User: What chemical problem does this site on the insect protein BolA pose for an antibody Fv?

Target: MATRVLRIRTLMQGPLSASHVDIINESHMHGVPPDSETHLKVVVVSPQFDGLSLLKRHQKVQELLKEELESGLHALSIIAKTEAEWAKMSGPVDPSPKCMGGFGK

Starting Fv: VH: EVKLQESGGGLVQPGGSLKLSCATSGFTFSYSNMYWVRQTPEKRLEWVAYINSDGSEKYYPDTVKGRFTISRDNAKNTLYLQMSRLKSEDTAMYYCARFILDTENDYWGQGTTVTVSS VL: DIVLTQSPSSLSASLGDTITITCHASQNILKFLSWYQQKPGNIPKLLIYKASTLKTGVPSRFSGSGSGTGFTLTISSLQPEDIATYYCQQYLSPPLTFGGGTKLEIK

Co-folded model of the target and the binder:
């Protein structure tokens, strides 16, 4: 029996090709049991977002999560980033022509 | 323009170890999720490892979990597969691959052969 | 694991024929299925993703259909270069899994 968070992570990692997924359960802020998974924030990094507007990125995520939105996911907040945008946020150092790397050794 | 070139295959005895490499060019390697896929002598295709763009996430099927380790060196644009406690059923052609799933971006190397035999 | 069962395992057809290959998924995979072609001595090449979307450059005689658990690859007007093994592959959830393949021969 997969939780909603696990089902969403799977869809982000598979069909959305996400390299990073963080799913934050915000249900405790809304007068429901804290583990109810009704109010979620999804942070997702994917190469599929390259060249897409923020609206189109959100639409891609919402389309994948349509069944969840119809069956108990009451609120969904989306942060959708490209790999290039994510690299800038996680490393304020601007490397001159060197490749970004070394963290996965 | 996208190139993936595997190396490090060979003949190894059961219980042995081998490290495969995949040199890449023609794309931004540090932005790419990478895969190892193998093809057995019976022509079955099997995914065997995944690593995300910065190496913080790694996944394996149960058939190799605990025996295989995927890694990457983003400074060298190189993907690795460390294989340990090899079994005869690990005999296969091993491909390095770059997939953006649900798109047409699908690139495979030419493969390197691993033979596990007494 | 999501098991993909291809049918038939092999088939022989004449030039100009239309043939159909099926792929059955052990659970609902929505439309997240690809078809690959592997010619003898070559690496696998993507033909179709999203069950029915042709990769750029793939001839229109190839088509895919289906959703859920049942999927079909259709090749019309068979050409000599279509001699290959064809695989389906699901990407709804890890582990990524492949069908057992369908070997196509032209008589």
């Amino acid at each position: 029996m997969a939780t909603r968070v696990l089902r969403i992570r799977t869809l982000m990692q598979g069909p959305l090709s996400a390299s990073h997924v963080d799913i934050i359960n915000e249900s405790h802020m809304h007068g429901v049991p804290p583990d109810s998974e009704t109010h979620l924030k999804v942070v997702v990094v994917s190469p599929q977002f390259d060249g897409l507007s923020l609206l189109k990125r959100h639409q891609k995520v919402q389309e994948l999560l349509k069944e969840e939105l119809e069956s108990g996911l009451h609120a969904l907040s989306i942060i959708a980033k490209t790999e290039a945008e994510w690299a800038k946020m996680s490393g304020p150092v601007d490397p001159s022509p060197k490749c970004m790397g070394g963290f996965g050794k | 323009e996208v190139k993936l070139q595997e190396s490090g295959g060979g003949l190894v005895q059961p219980g042995g170890s081998l490290k495969l490499s995949c040199a890449t060019s023609g794309f931004t390697f540090s932005y790419s999720n990478m895969y190892w896929v193998r093809q057995t002598p019976e022509k079955r295709l099997e995914w065997v490892a995944y690593i995300n763009s910065d190496g913080s996430e790694k996944y394996y099927p149960d058939t190799v979990k605990g025996r295989f380790t995927i890694s990457r060196d983003n400074a060298k644009n190189t993907l690795y597969l460390q294989m340990s406690r090899l079994k005869s059923e690990d005999t296969a052609m091993y491909y390095c691959a770059r997939f953006i799933l649900d798109t047409e971006n699908d690139y495979w190397g030419q493969g390197t052969t691993v033979t596990v035999s007494s | 694991d999501i098991v993909l069962t291809q049918s038939p395992s092999s088939l022989s057809a004449s030039l100009g024929d239309t043939i159909t290959i099926t792929c059955h998924a052990s659970q609902n995979i929505l439309k997240f299925l690809s078809w690959y072609q592997q010619k003898p001595g070559n690496i696998p090449k993507l033909l179709i993703y999203k069950a029915s979307t042709l990769k750029t450059g793939v001839p229109s005689r190839f088509s895919g259909s289906g959703s859920g658990t049942g999927f079909t690859l259709t090749i019309s007007s068979l050409q000599p270069e279509d001699i290959a093994t064809y695989y389906c592959q699901q990407y709804l959830s890890p582990p990524l899994t492949f069908g057992g393949g369908t070997k196509l021969e032209i008589k």

Advisor: The site mixes small nonpolar patches with polar side chains and exposed backbone, so a binder must cover the former while offering hydrogen bonds to the latter. All structures and binding effects here are computed, not measured. HC and LC mark the antibody's heavy and light chains, unmarked residues are BolA's, and numbering is sequential along each chain.

User: HC Tyr31 rests against Glu83 and Ala84, while HC Asp54 grazes His20 and HC Glu57 grazes Ser19. What do HC Tyr31Leu, Asp54Glu and Glu57Tyr do together?

Advisor: They are expected to hurt badly. No reliable binding pose emerges, and no single change can be blamed.

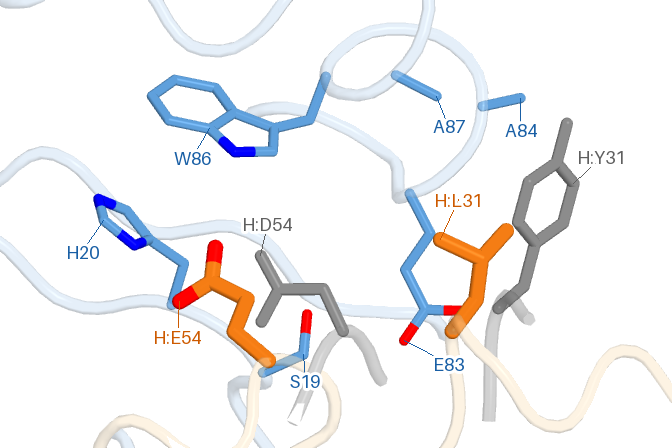
HC Tyr31Leu and Asp54Glu near Ser19, His20, Glu83 and Ala84, with old side chains gray, new ones orange and target residues blue. Only one of the repeated predictions is pictured each time, with dashes for its possible hydrogen bonds; the text follows the consensus of the predictions, so the two can differ.

User: HC Ser53 hydrogen-bonds to Glu83, and LC Leu92 brushes Thr10, Leu11, Gly14 and Pro15. What about HC Ser53Gly with LC Leu92Phe?

Advisor: This pair is expected to hurt severely, leaving the pose uncertain. Glycine may loosen its loop, or phenylalanine may crowd the helix.

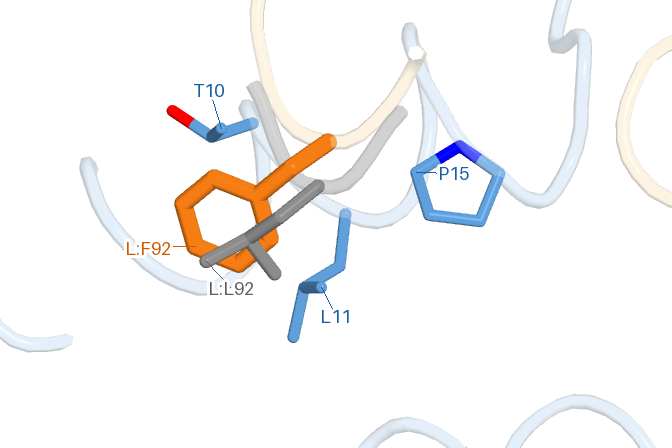
LC Leu92Phe near Thr10, Leu11 and Pro15.

User: HC Ser30 has no steady target contact. And HC Ser30Tyr?

Advisor: It is expected to hurt. Tyrosine finds no lasting partner either, so the contacts don't explain the loss.

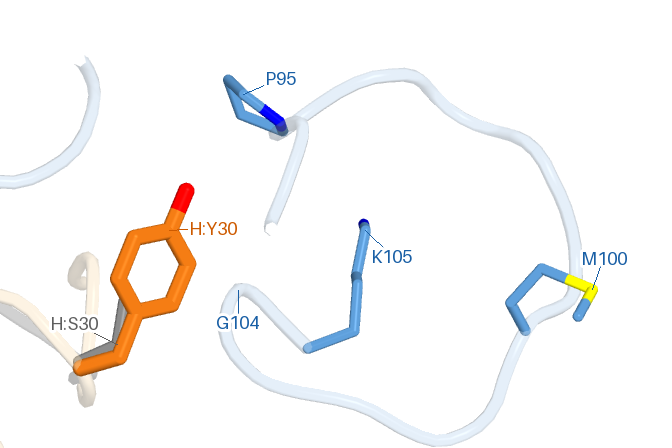
HC Ser30Tyr with the target's Pro95, Met100, Gly104 and Lys105.

User: HC Tyr50 skims Ala18 and Ser19, and HC Gly55 has no regular partner. How do HC Tyr50Gln and Gly55Leu fare?

Advisor: They are expected to hurt greatly, with no dependable placement of the antibody. Either the ring or the flexible glycine might support CDR-H2's shape.

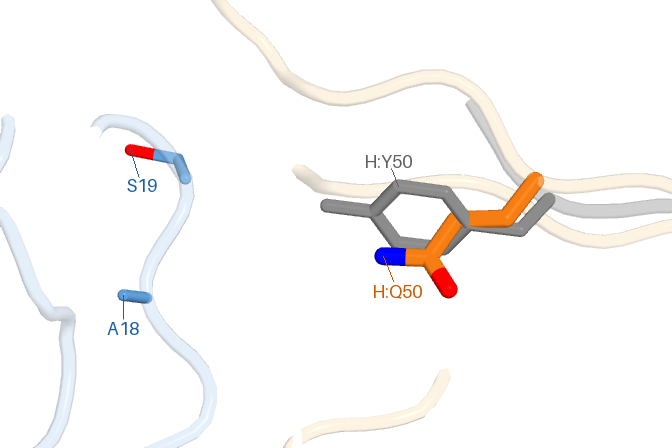
HC Tyr50Gln near Ala18 and Ser19.

User: Suppose those light contacts of HC Tyr50 and Asp54 change through HC Tyr50Leu and Asp54His?

Advisor: That too is expected to hurt badly, and the pose is unresolved. Losing the ring is a shared suspect, but it is never isolated.

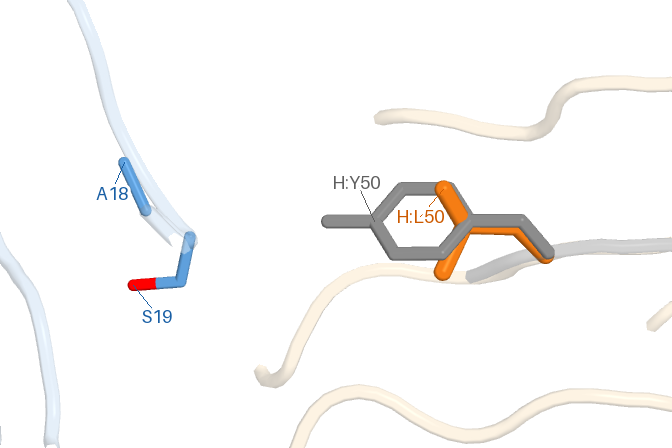
HC Tyr50Leu near Ala18 and Ser19, overlaid on the earlier pose.

User: LC Leu30 makes no consistent target contact. What does LC Leu30Arg do?

Advisor: It is expected to help, and this variant becomes the running best. Arginine hydrogen-bonds to the backbone of Leu64. Its long, positive side chain probably suits this helix, which also carries Glu63 and Glu67.

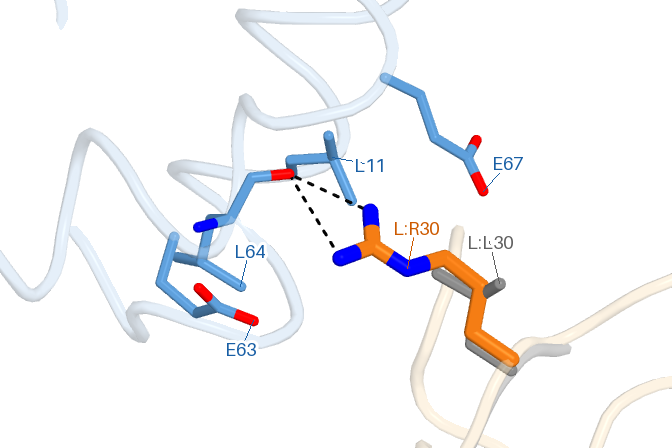
LC Leu30Arg near Glu63, Leu64 and Glu67.

User: HC Tyr59 hydrogen-bonds to Gln13, HC Asp102 lies against Pro15, and LC Phe32 covers Pro15 and Leu64. What if the running best takes HC Tyr59His, HC Asp102Trp and LC Phe32Leu?

Advisor: The trio is expected to hurt sharply, and no trustworthy pose remains. Reshaping the cover over Pro15 may be responsible, as may shortening the partner of Gln13.

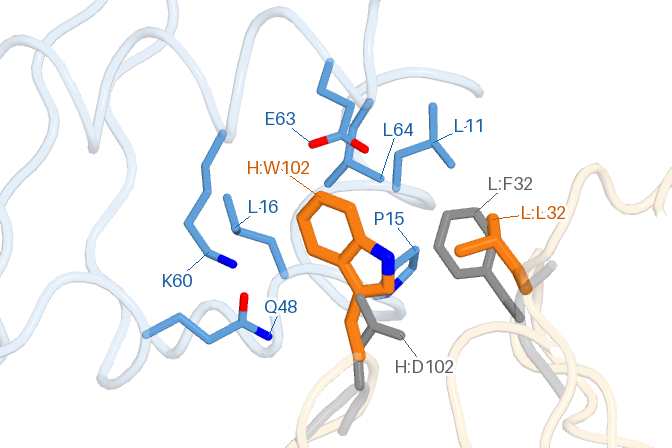
HC Asp102Trp and LC Phe32Leu around Pro15, Gln48 and Leu64.

User: HC Asn33 hydrogen-bonds to the Ser17 backbone and touches Ser19, while LC Ser93 grazes Thr10. How about HC Asn33Asp with LC Ser93Pro?

Advisor: Together they are expected to hurt heavily, leaving the docking unclear. Aspartate lacks asparagine's hydrogen-bond donor and proline restricts the backbone, so either could be the cause.

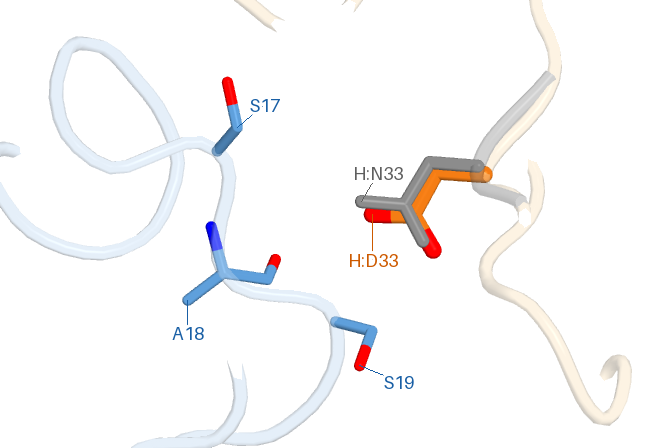
HC Asn33Asp near Ser17 and Ser19, overlaid on the earlier pose.

User: HC Tyr31 sits on Glu83 and Ala84, HC Ile100 on Pro47, and LC Phe32 on Pro15 and Leu64. What follows from HC Tyr31Met, HC Ile100Phe and LC Phe32His?

Advisor: This variant is expected to hurt a great deal. With no settled pose, the contacts offer no explanation.

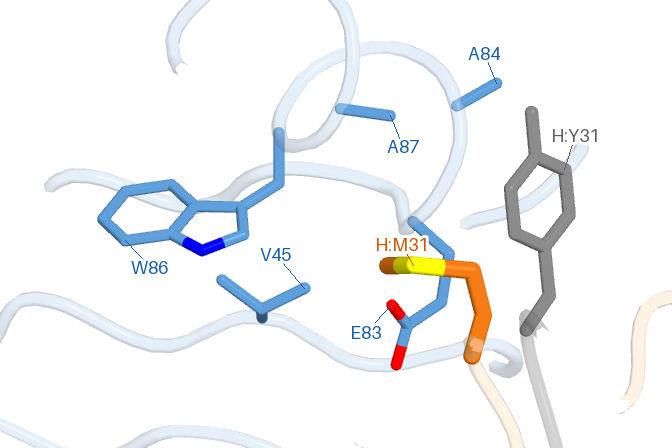
HC Tyr31Met near Glu83 and Ala84, overlaid on the earlier pose.

User: And HC Tyr31Met with HC Glu57Gln? In the running best, HC Glu57 hydrogen-bonds to Gln13.

Advisor: These are expected to make little difference, and neither is kept. Methionine still packs against Glu83 and Ala84, while glutamine loses the Gln13 bond. Methionine's apparent tolerance points toward the other changes in the previous variant.

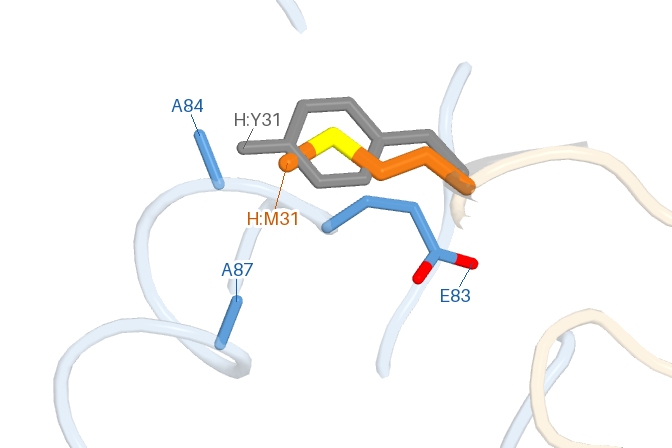
HC Tyr31Met near Glu83, Ala84 and Ala87.

User: What about HC Tyr31Phe, Ser32His and Asp102Asn? The tyrosine meets Glu83 and Ala84, the serine has no steady partner, and the aspartate meets Pro15.

Advisor: The combination is expected to help and becomes the running best. HC Phe31 retains the packing, HC His32 stays out of regular contact, and HC Asn102 adds a hydrogen bond to the Pro15 backbone. A close approach of like charges, LC Lys50 and the target's Lys60, also disappears. The new bond and eased repulsion may contribute, but credit cannot be divided.

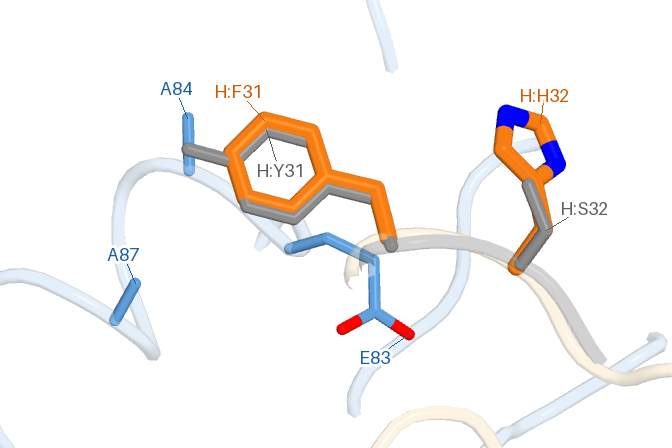
HC Tyr31Phe and Ser32His near Glu83, Ala84 and Ala87.

User: HC Ile100 touches Pro47, and HC Asn102 now packs and bonds at Pro15. How do HC Ile100Tyr and Asn102Leu compare?

Advisor: They are expected to hurt substantially. Tyrosine contacts Ser17, Pro47 and Gln48, while leucine contacts Pro15, Leu16 and Gln48. The backbones of HC Leu102 and Thr103 bond to Gln48, and LC Pro94 reaches Gln13. However, the Pro15 bond goes, and HC Leu101 loses its Gly14 packing and backbone bond to Ser17. The new contacts seemingly cannot replace that fit.

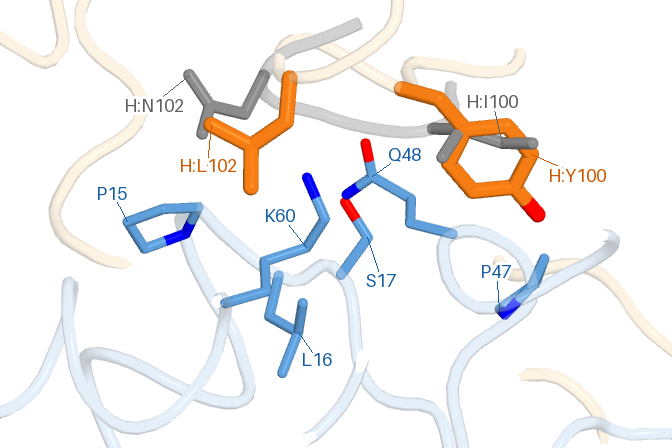
HC Ile100Tyr and Asn102Leu near Pro15, Ser17, Pro47 and Gln48.

User: HC Asn105 has no lasting target contact, and LC Arg30 bonds to the Leu64 backbone. What of HC Asn105Asp with LC Arg30Leu?

Advisor: The pair is expected to hurt markedly, and the pose becomes doubtful. Giving up arginine's bond probably contributes, but earlier designs docked with leucine there, so the aspartate may matter too.

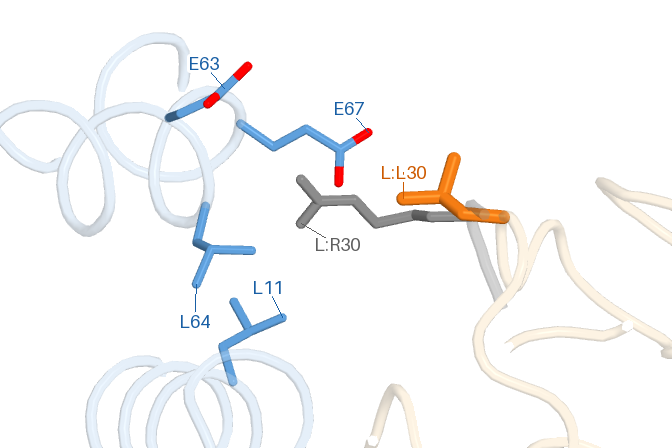
LC Arg30Leu near Glu63, Leu64 and Glu67.

User: HC Ser53 bonds to Glu83. What does HC Ser53Thr do alone?

Advisor: It is expected to be roughly neutral and is not carried forward. Threonine gives up the Glu83 bond and packs against Ser19, perhaps an even trade.

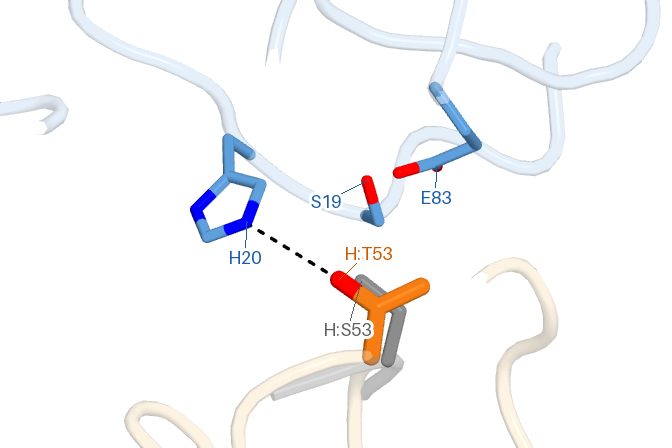
HC Ser53Thr near Ser19, His20 and Glu83.

User: LC Pro94 just brushes Thr10, and LC Pro95 has no steady partner. How do LC Pro94Leu and Pro95Glu turn out?

Advisor: They are expected to help, giving a new running best. Leucine packs against Gln13, while glutamate makes no regular contact. HC Ser53 gains a bond to Ser19, though HC Asn102 loses its bond to Pro15. Leucine's reach or a loop freed of both prolines could explain the gain.

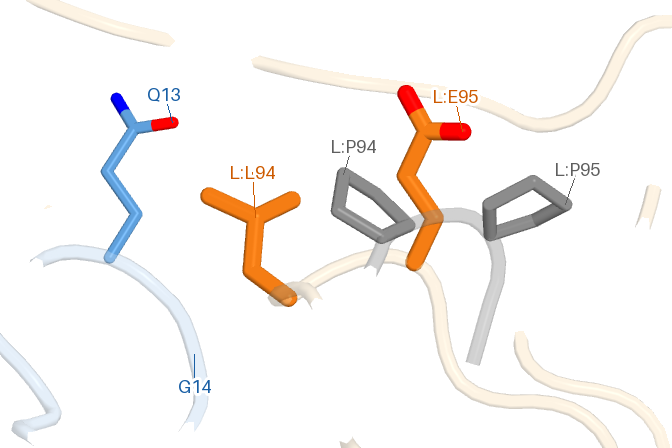
LC Pro94Leu and Pro95Glu near Gln13 and Gly14, with the old binder overlaid on the new pose.

User: HC Ile100 now touches Pro47 and Gln48, LC Arg30 bonds to Leu64, and LC Tyr91 rests on Pro15. What about HC Ile100Lys, LC Arg30Tyr and LC Tyr91Trp?

Advisor: This set is expected to hurt severely. The antibody docks differently, with lysine against Ser19, the new tyrosine unengaged, and a backbone bond linking tryptophan to Gln13. Disturbing several anchors at once probably undoes the original fit.

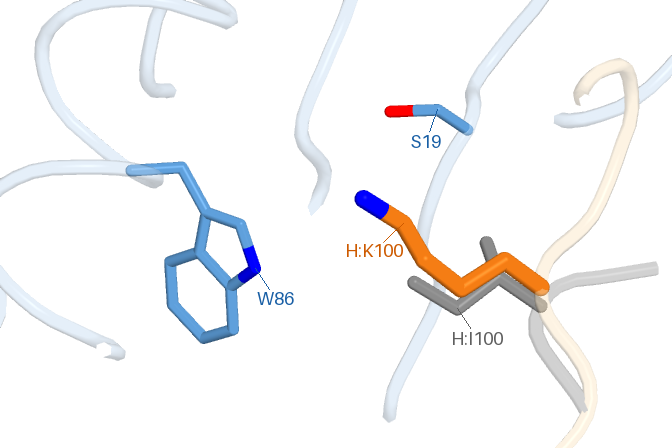
HC Ile100Lys near Ser19 and Trp86, with the old binder overlaid on the new pose.

User: HC Tyr50 skims Ala18 and Ser19, and LC Leu94 lies against Gln13. And HC Tyr50Asp with LC Leu94Asp?

Advisor: They are expected to hurt badly, with no credible pose. Placing acids against this uncharged stretch may cost hydration without providing a salt bridge.

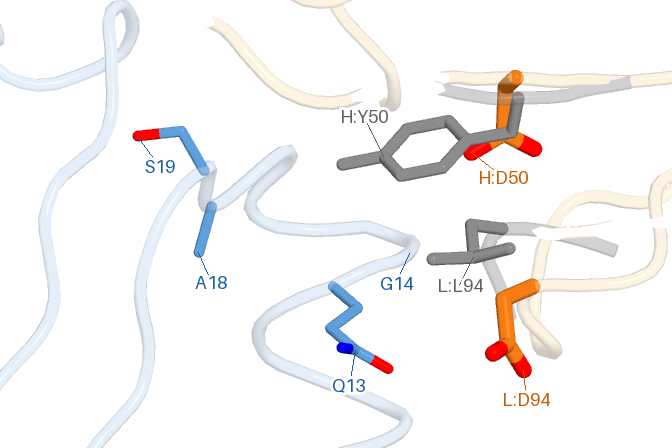
HC Tyr50Asp and LC Leu94Asp near Gln13, Gly14, Ala18 and Ser19, overlaid on the earlier pose.

User: Which design is best overall?

Advisor: It combines HC Tyr31Phe, Ser32His and Asp102Asn with LC Leu30Arg, Pro94Leu and Pro95Glu. It is predicted to bind far better than the start, with a confidently modelled interface.

Final Fv: VH: EVKLQESGGGLVQPGGSLKLSCATSGFTFSFHNMYWVRQTPEKRLEWVAYINSDGSEKYYPDTVKGRFTISRDNAKNTLYLQMSRLKSEDTAMYYCARFILNTENDYWGQGTTVTVSS VL: DIVLTQSPSSLSASLGDTITITCHASQNIRKFLSWYQQKPGNIPKLLIYKASTLKTGVPSRFSGSGSGTGFTLTISSLQPEDIATYYCQQYLSLELTFGGGTKLEIK

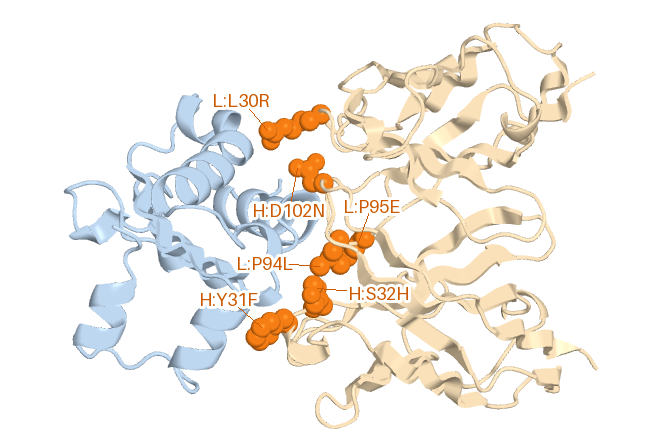
The final complex, with BolA pale blue, the antibody pale orange and changed side chains as orange spheres.

User: What does this target want from a binder?

Advisor: The predictions favor nonpolar cover and hydrogen bonds along Gln13 to Ser19. LC Phe32, LC Tyr91 and neutral HC Asn102 surround Pro15. HC Asn33, Asn52 and Leu101 bond to Ser17 or Ser19, largely through backbone groups. Gln13 takes bonds from HC Glu57 and Tyr59 and packing from LC Leu94.

Around that core, they favor aliphatic HC Ile100 against Pro47 and Gln48, a hydrophobic HC residue 31 against Glu83 and Ala84, and a small hydroxyl side chain at HC 53. LC Arg30, reaching the Leu64 backbone, is the only gain isolated to one change.

They disfavor tyrosine at HC 30. Replacing HC Tyr50, HC Ile100 or LC Phe32, or introducing aspartate at HC 33, HC 105 or LC 94, also looks risky, though that evidence comes only from combined changes.